The target was MsAm2_02490, a UPF0147 protein from Methanosarcinaceae archaeon Am2, possibly represented here by a single domain. The binder was a nanobody, numbered sequentially along its chain. Structures and outcomes all came from computer modelling of the interface, and none was confirmed by experiment.

Target sequence: MATDEYNETIAQCVMELDMIANDTSVPRNIRRSVTEIISILQNDNQELFLRATSGLSILSDVSSDPNLPMHTGTLIWSILGKLETIPPEV

Starting nanobody: QVQLVESGGGLVQAGGSLRLSCAASGRTFSRYGFAWFRQAPGKEREFVAAVTRLGIALYADSVKGRFTISRDNAKNTVFLQMNSLKPEDTAVYYCAALAEGGDPYNSELPEYWGQGTQVTVSS

Here is the predicted structure of the unmutated complex.
């Protein structure tokens, strides 16, 4: 698979994360964590796999938050699925 | 083609624990996410928990903090550890393999289902 396909995957994840970050019905701690994930995924100084796994680590904490709204859980599941497709050493 | 067989259900007193297992057979267990759903008599099948291919979990509000979903890719098995059980947890529990990109909360989307295991929590 081409690196451009994985860059598109990252871009799609960022779009979905941005929706969460701007949803005022989502608790502030979750929106803050999501904003951090966006920063990690957009760090062009790191390879795609490292960005994806770093983002997944924070997103795992978000997914277990007791205050996570169900509509946000659906988006988080989608983002998890996309990030998990990014392979090591692209 | 994934075949799923649940086990570990039974009768337990309120406050007790059970561990459900879902043995998967067929091609490439590691390519699927998995979920547990449950269905009480007269009610619709409802989401309990899901786990991604890499082991990240998502829970229904009613079970957060009490249930833990996990997977062991070496054993092709998905687990549901159920602690602090309540009578309202009484249901048939189903293991399901999730379609790529599908909404885990939607009981109509999973590609493959087990036959279920009964959990009964007495008060």
């Amino acid at each position: 698979m081409a690196t451009d396909e994985y860059n598109e995957t990252i871009a799609q994840c960022v779009m979905e994360l941005d929706m969460i970050a701007n949803d005022t019905s989502v608790p502030r701690n979750i929106r803050r964590s999501v904003t951090e994930i966006i920063s990690i995924l957009q760090n062009d100084n790191q390879e795609l796999f490292l960005r994806a796994t770093s983002g997944l680590s924070i997103l795992s904490d978000v997914s277990s938050d007791p205050n996570l709204p169900m509509h946000t859980g659906t988006l988080i599941w989608s983002i998890l699925g996309k990030l998990e497709t990014i392979p090591p050493e692209v | 083609q994934v075949q799923l067989v649940e086990s570990g259900g039974g009768l337990v007193q309120a406050g007790g624990s059970l561990r459900l297992s879902c043995a998967a057979s067929g091609r490439t267990f590691s390519r699927y996410g998995f979920a547990w759903f449950r269905q009480a008599p007269g009610k619709e099948r409802e989401f309990v928990a899901a786990v991604t291919r890499l082991g990240i979990a998502l829970y229904a509000d009613s079970v957060k903090g009490r249930f833990t979903i996990s997977r062991d890719n070496a054993k092709n098995t998905v687990f549901l550890q159920m602690n602090s059980l309540k009578p309202e947890d009484t249901a048939v529990y189903y293991c399901a393999a999730l379609a790529e990109g599908g909404d885990p909360y939607n009981s109509e989307l999973p590609e493959y289902w087990g036959q279920g295991t009964q959990v009964t929590v007495s008060s």

The site was mostly helical, comprising the target's Leu56, Ser60, Ser63, Met70, Gly73, Thr74, Trp77, Ser78, Leu80, Gly81 and Glu84, with Asp65, Pro66 and Leu68 in loops. The starting nanobody met it chiefly through CDR2 and CDR3. Edited positions below are always the nanobody's.

## Variant 1: positions 54 and 105

With isoleucine in place of Leu54 and valine in place of Tyr105, predicted binding was reduced. Leu54 in CDR2 had rested against the target's Glu84, and Tyr105 in CDR3 against Met70 and Gly73. The variant could not be placed reliably. A glycine leaves a helix surface open to a flat ring, and valine may have been too short to cover it.

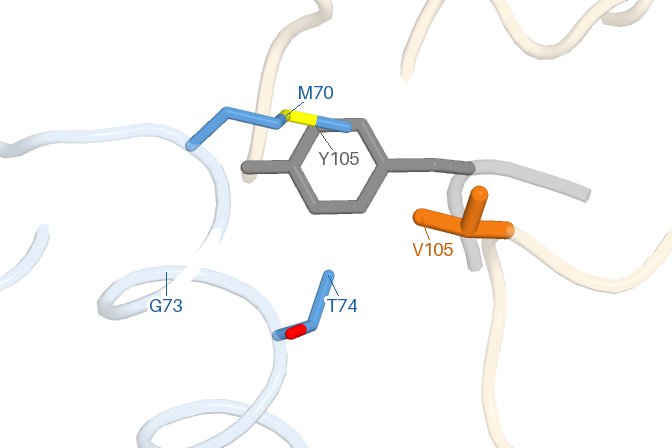
Valine in place of Tyr105 near the target's Met70, Gly73 and Thr74, with the old side chain gray, the new one orange and target residues blue. Dashes in these pictures mark polar contacts in a single prediction; the discussion ignores those that don't recur across predictions.

## Variant 2: positions 98 and 105

Methionine in place of Leu98 and arginine in place of Tyr105 made a poorer predicted binder. Leu98 in CDR3 had lain against the target's Trp77. No dependable pose emerged, but both new side chains were more flexible, and arginine brought charge to the nonpolar patch at the target's Met70.

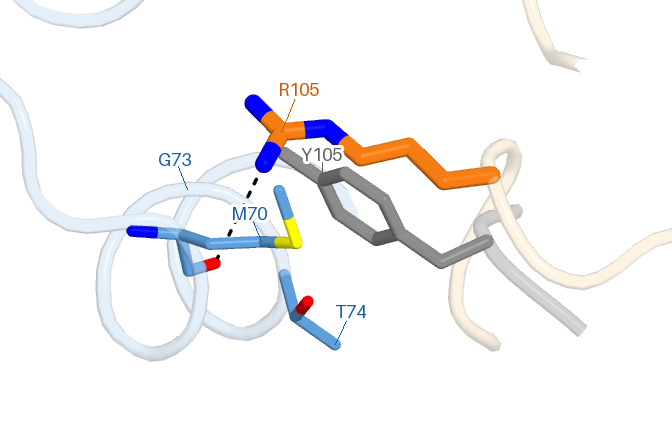
Arginine in place of Tyr105, with the target's Met70, Gly73 and Thr74.

## Variant 3: positions 56 and 104

The variant with valine in place of Ile56 and alanine in place of Pro104 was predicted to bind more weakly. Ile56 in CDR2 had spanned the target's Leu56, Ser60 and Leu80, while Pro104 in CDR3 met Trp77. The new pose was uncertain. Both edits removed nonpolar surface, and losing proline may also have loosened the loop.

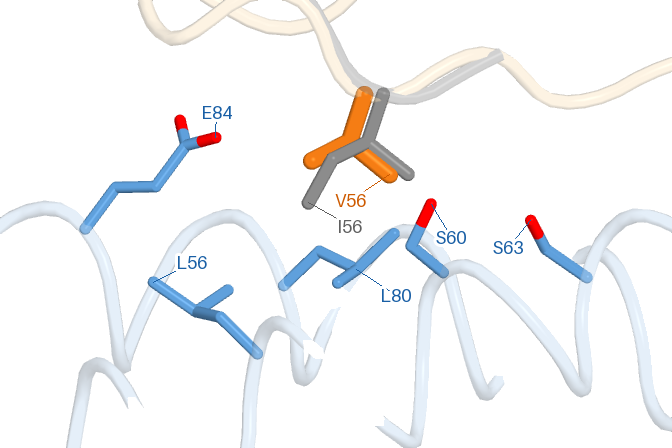
Valine in place of Ile56, with the target's Leu56, Ser60, Ser63, Leu80 and Glu84.

## Variant 4: positions 34 and 102

Tyrosine in place of Phe34, with valine in place of Gly102, reduced predicted binding. Phe34 in CDR1 had made no consistent contact, and Gly102 in CDR3 only grazed the target's Trp77. The modelling settled on no clear pose, and these sparse contacts did not explain why.

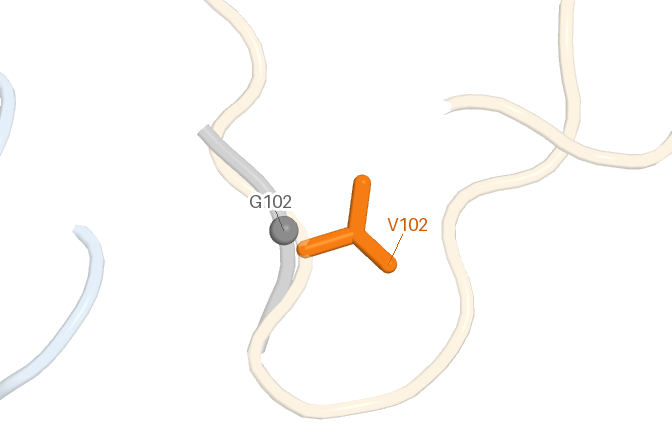
Valine in place of Gly102, with no target residue near enough to draw.

## Variant 5: positions 52 and 98

Aspartate in place of Thr52 and valine in place of Leu98 gave a poorer predicted binder. Thr52 in CDR2 had touched the target's Trp77, Leu80 and Glu84 and hydrogen-bonded to that glutamate. Although the new geometry was unresolved, aspartate would probably repel Glu84, and valine would have less reach toward Trp77.

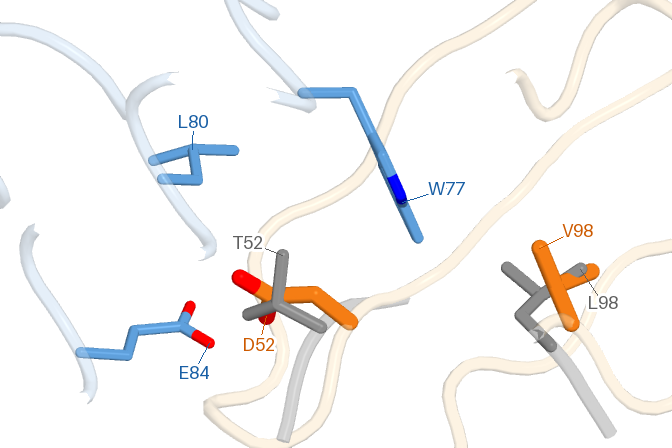
Aspartate in place of Thr52 and valine in place of Leu98, with the target's Trp77, Leu80 and Glu84.

## Variant 6: positions 52 and 98

With leucine in place of Thr52 and phenylalanine in place of Leu98, the nanobody was predicted to bind more weakly. Its placement was unreliable. Leucine lacked the hydroxyl that had bonded to the target's Glu84, and both edits added bulk where the old residues already touched Trp77, so crowding was plausible.

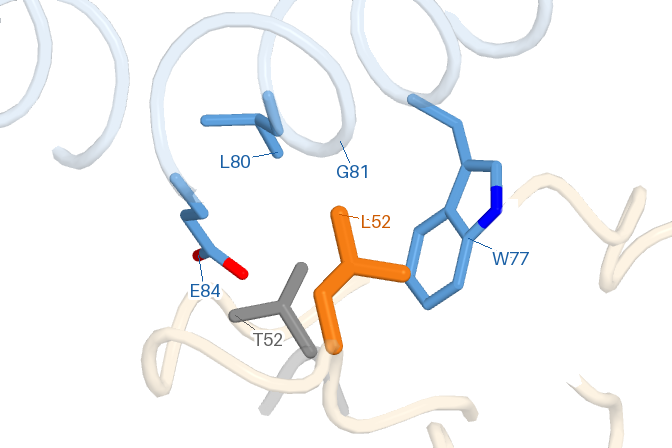
Leucine in place of Thr52, overlaid on the earlier pose, with the target's Trp77, Leu80, Gly81 and Glu84.

## Variant 7: positions 51 and 102

Tyrosine in place of Val51 and isoleucine in place of Gly102 reduced predicted binding. Val51 in CDR2, like Gly102, had only brushed the target's Trp77. With no trustworthy new pose, the contacts offered no explanation, and the starting design remained the running best.

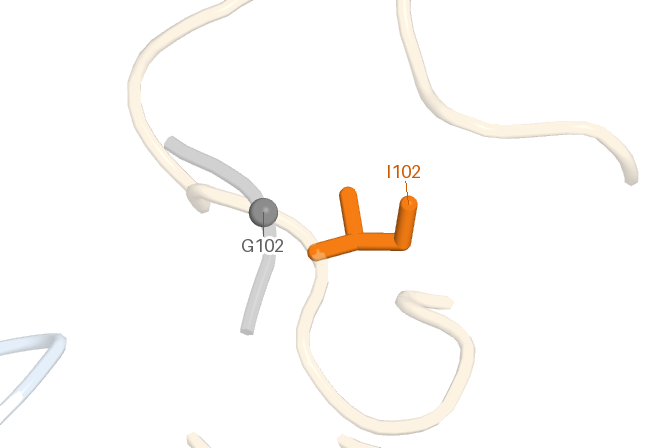
Isoleucine in place of Gly102, overlaid on the earlier pose, with no target residue within drawing range.

## Variant 8: positions 52 and 100

With serine in place of Thr52 and methionine in place of Glu100, the nanobody was predicted to bind far more tightly. Serine kept the hydrogen bond to the target's Glu84 and the contact with Trp77, while giving up packing against Leu80 and Glu84. Glu100 in CDR3 had lacked a steady partner, whereas methionine lay across the target's Trp77, Leu80 and Gly81.

Elsewhere, the nanobody's Leu58, Lys64 and Tyr105 gained contacts with the target's Ser63, Pro66 and Thr74, respectively. Trading a charge for a pliable nonpolar chain plausibly suited the hydrophobic helix face, though neither edit was tested alone. Both were carried into the new running best.

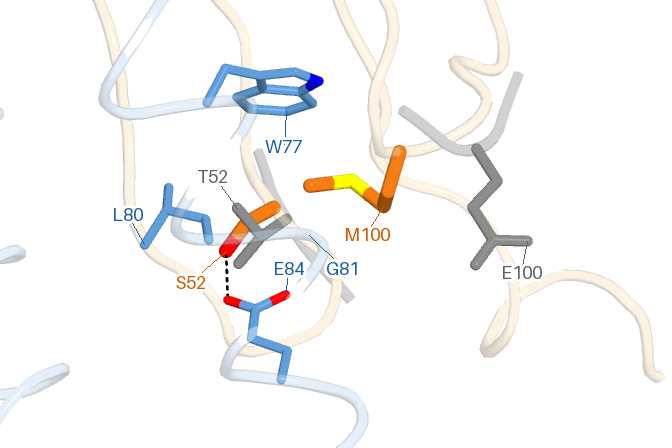
Serine in place of Thr52 and methionine in place of Glu100, with the target's Trp77, Leu80, Gly81 and Glu84.

## Variant 9: positions 54 and 102

Asparagine in place of Leu54 and tryptophan in place of Gly102 made a much poorer predicted binder than the running best. No convincing pose was found. Asparagine offered less nonpolar surface to the stem of the target's Glu84, and an indole may have been hard to accommodate where glycine had skimmed Trp77.

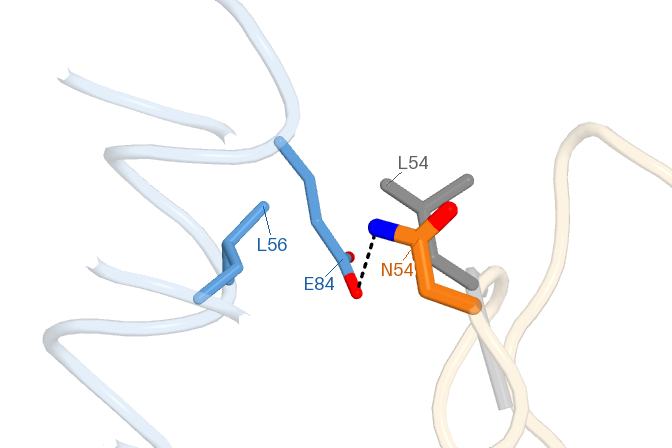
Asparagine in place of Leu54, with the target's Leu56 and Glu84.

## Variant 10: positions 98 and 102

With tyrosine in place of Leu98 and isoleucine in place of Gly102, predicted binding was greatly reduced. Both positions had bordered the target's Trp77, Leu98 closely and Gly102 marginally. The variant's pose was undetermined, but enlarging both may have overfilled the space around that ring.

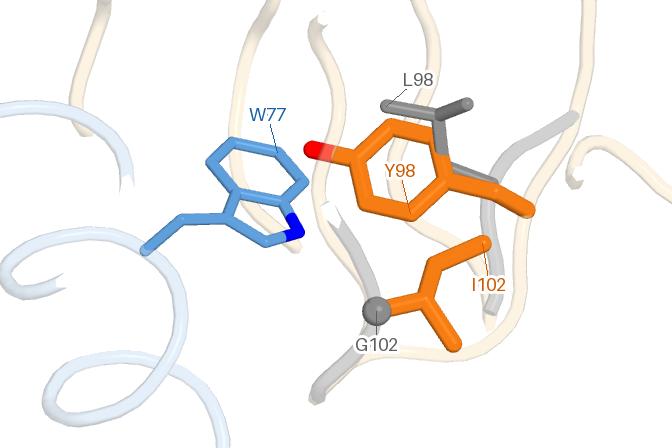
Tyrosine in place of Leu98 and isoleucine in place of Gly102, overlaid on the earlier pose, with the target's Trp77.

## Variant 11: positions 33 and 101

Proline in place of Gly33 and glutamate in place of Gly101 gave a nanobody predicted to bind more weakly. Both glycines had lightly touched the target's Trp77. Proline, in CDR1, now packed against it, while glutamate, in CDR3, found no stable partner. Meanwhile the nanobody's Met100 lost its contacts with Trp77 and Leu80, suggesting that the new contact did not make up for a disturbed CDR3.

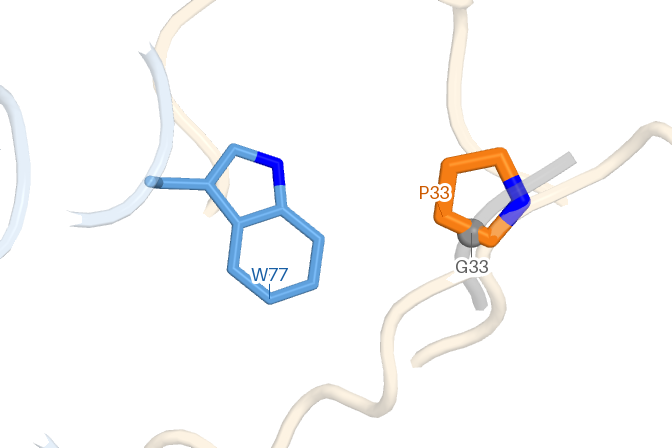
Proline in place of Gly33, with the target's Trp77.

## Variant 12: positions 98 and 99

Isoleucine in place of Leu98 and serine in place of Ala99 improved predicted binding. Isoleucine preserved the packing against the target's Trp77 at the same side-chain size. Ala99 in CDR3 had scarcely reached that residue, but Ser99 hydrogen-bonded to it through the nanobody's backbone. The pair may therefore have helped by adjusting how the loop sat. This variant became the running best.

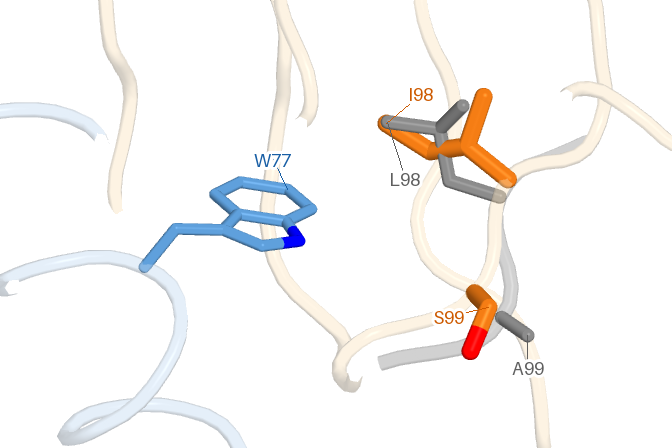
Isoleucine in place of Leu98 and serine in place of Ala99, with the target's Trp77.

## Variant 13: positions 53 and 102

Leucine in place of Arg53 and valine in place of Gly102 made a better predicted binder. Position 53 in CDR2 kept its backbone hydrogen bond to the target's Glu84, though arginine's additional bond to the glutamate's backbone disappeared. Val102 turned a glancing contact into a backbone hydrogen bond with Trp77. The nanobody's Ser52 shifted its packing from Trp77 to Leu80, and its Asp103 packed against the target's Thr74.

Val102 had also appeared in the weaker variant 4, so its effect probably depended on the accompanying edit or the remodelled CDR3. Both edits joined the running best.

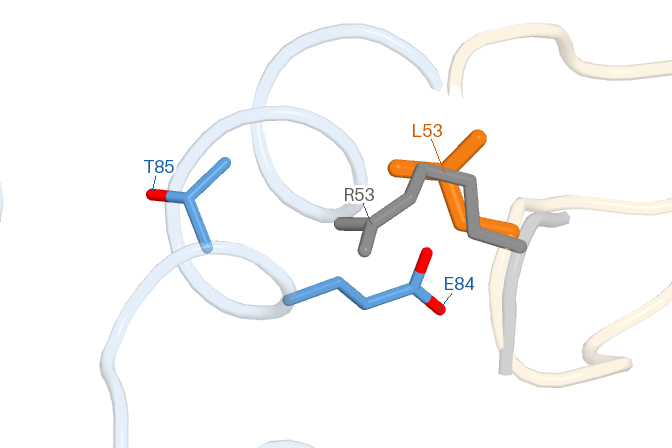
Leucine in place of Arg53, with the target's Glu84 and Thr85.

## Variant 14: positions 33 and 54

With tyrosine in place of Gly33 and glycine in place of Leu54, predicted binding was sharply reduced. Leu54 had both packed against the target's Glu84 and bonded to it through the backbone. The variant had no secure pose. Glycine removed the packing side chain and may have slackened CDR2, while tyrosine may have crowded the target's Trp77.

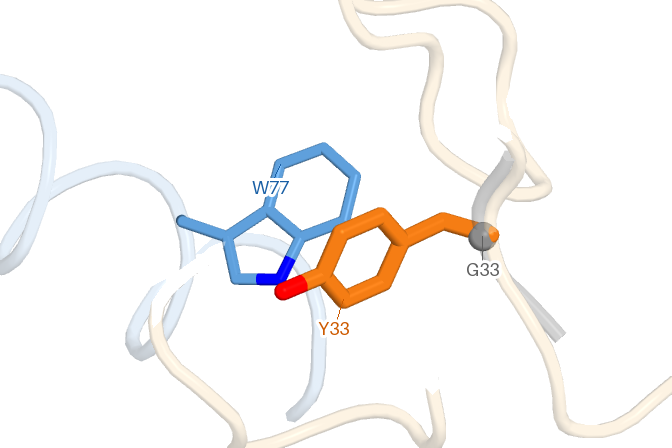
Tyrosine in place of Gly33, overlaid on the earlier pose, with the target's Trp77.

## Variant 15: positions 33 and 104

Leucine in place of Gly33 and glutamine in place of Pro104 produced a far poorer predicted binder. Both old residues had adjoined the target's Trp77, and the new arrangement could not be established. Leucine may have needed more room than was available, and glutamine replaced a rigid nonpolar ring with a flexible polar chain.

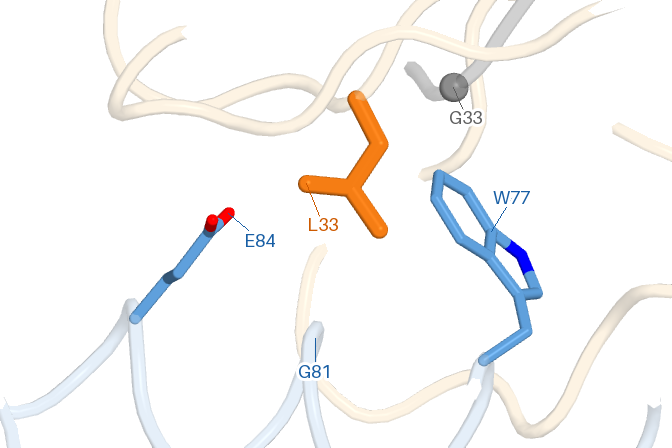
Leucine in place of Gly33, with the target's Trp77, Gly81 and Glu84.

## Variant 16: positions 52 and 56

The variant with phenylalanine in place of Ser52 and leucine in place of Ile56 was predicted to bind much more weakly. Its position on the target was unclear. Phenylalanine could not supply serine's hydrogen bond to the target's Glu84, and leucine's different branching may have fitted poorly among the target's Leu56, Ser60 and Leu80.

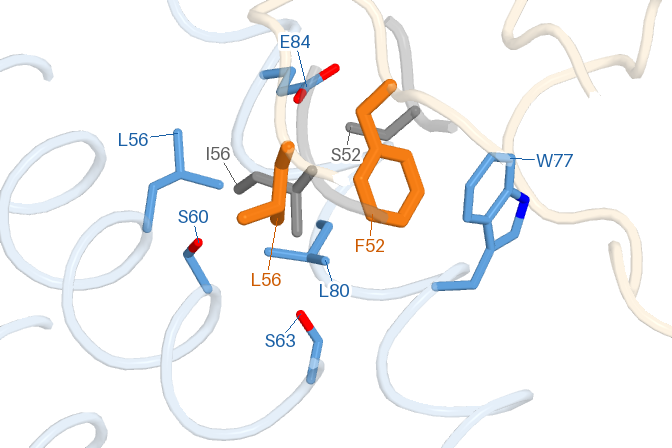
Phenylalanine in place of Ser52 and leucine in place of Ile56, with target residues including Leu56, Trp77, Leu80 and Glu84.

## Variant 17: positions 56 and 58

Valine in place of Ile56 and glutamate in place of Leu58 greatly reduced predicted binding. Leu58 in CDR2 had covered the target's Ser63, Gly73 and Trp77. No firm pose resulted, but glutamate would put a charge on that uncharged surface, and valine would shorten the reach toward the target's Leu56 and Leu80.

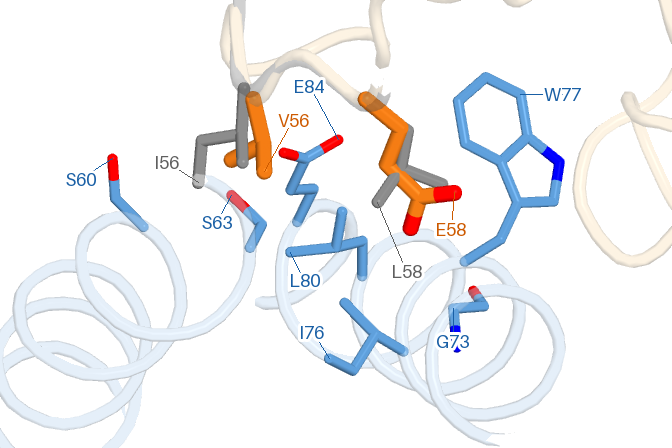
Valine in place of Ile56 and glutamate in place of Leu58, overlaid on the earlier pose, with target residues including Ser63, Gly73, Trp77 and Leu80.

## What this target wants

The best design overall was variant 13, carrying Ser52, Leu53, Ile98, Ser99, Met100 and Val102. It had a confidently modelled interface and was predicted to bind far more tightly than the start.

Final nanobody: QVQLVESGGGLVQAGGSLRLSCAASGRTFSRYGFAWFRQAPGKEREFVAAVSLLGIALYADSVKGRFTISRDNAKNTVFLQMNSLKPEDTAVYYCAAISMGVDPYNSELPEYWGQGTQVTVSS

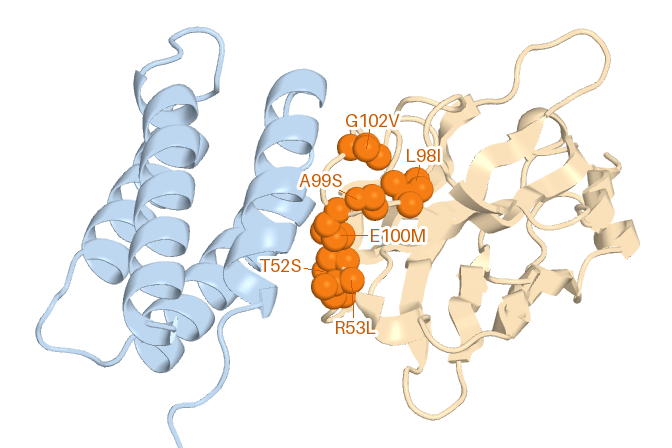
The whole final complex, with the target pale blue, the nanobody pale orange and side chains that differ from the start as orange spheres.

Because edits always came in pairs, the preferences at single positions remained inferences. Above all, the predictions favored enclosing the target's Trp77 with nonpolar side chains, namely the nanobody's Ala50, Leu58, Ile98, Met100 and Pro104, backed by main-chain hydrogen bonds from positions 99 and 102. Methionine at 100 extended that cover to the target's Leu80 and Gly81.

At the target's Glu84, they favored a small hydroxyl side chain at 52, backbone bonds from 53 and 54, and leucine at 54. Around the edges, they favored keeping Ile56 against the target's two leucines and Tyr105 over Met70, Gly73 and Thr74. The nanobody's Ala57, Lys64 and Asp103 added hydrogen bonds to the target's Ser63, Asp65 and Thr74, respectively.

The predictions disfavored variants with acidic or bulky residues at 52, aromatic rings at 98, anything larger than valine at 102, or charge at 58, 101 or 105. Variants that replaced Gly33, Leu54, Ile56 or Pro104 also fared worse every time.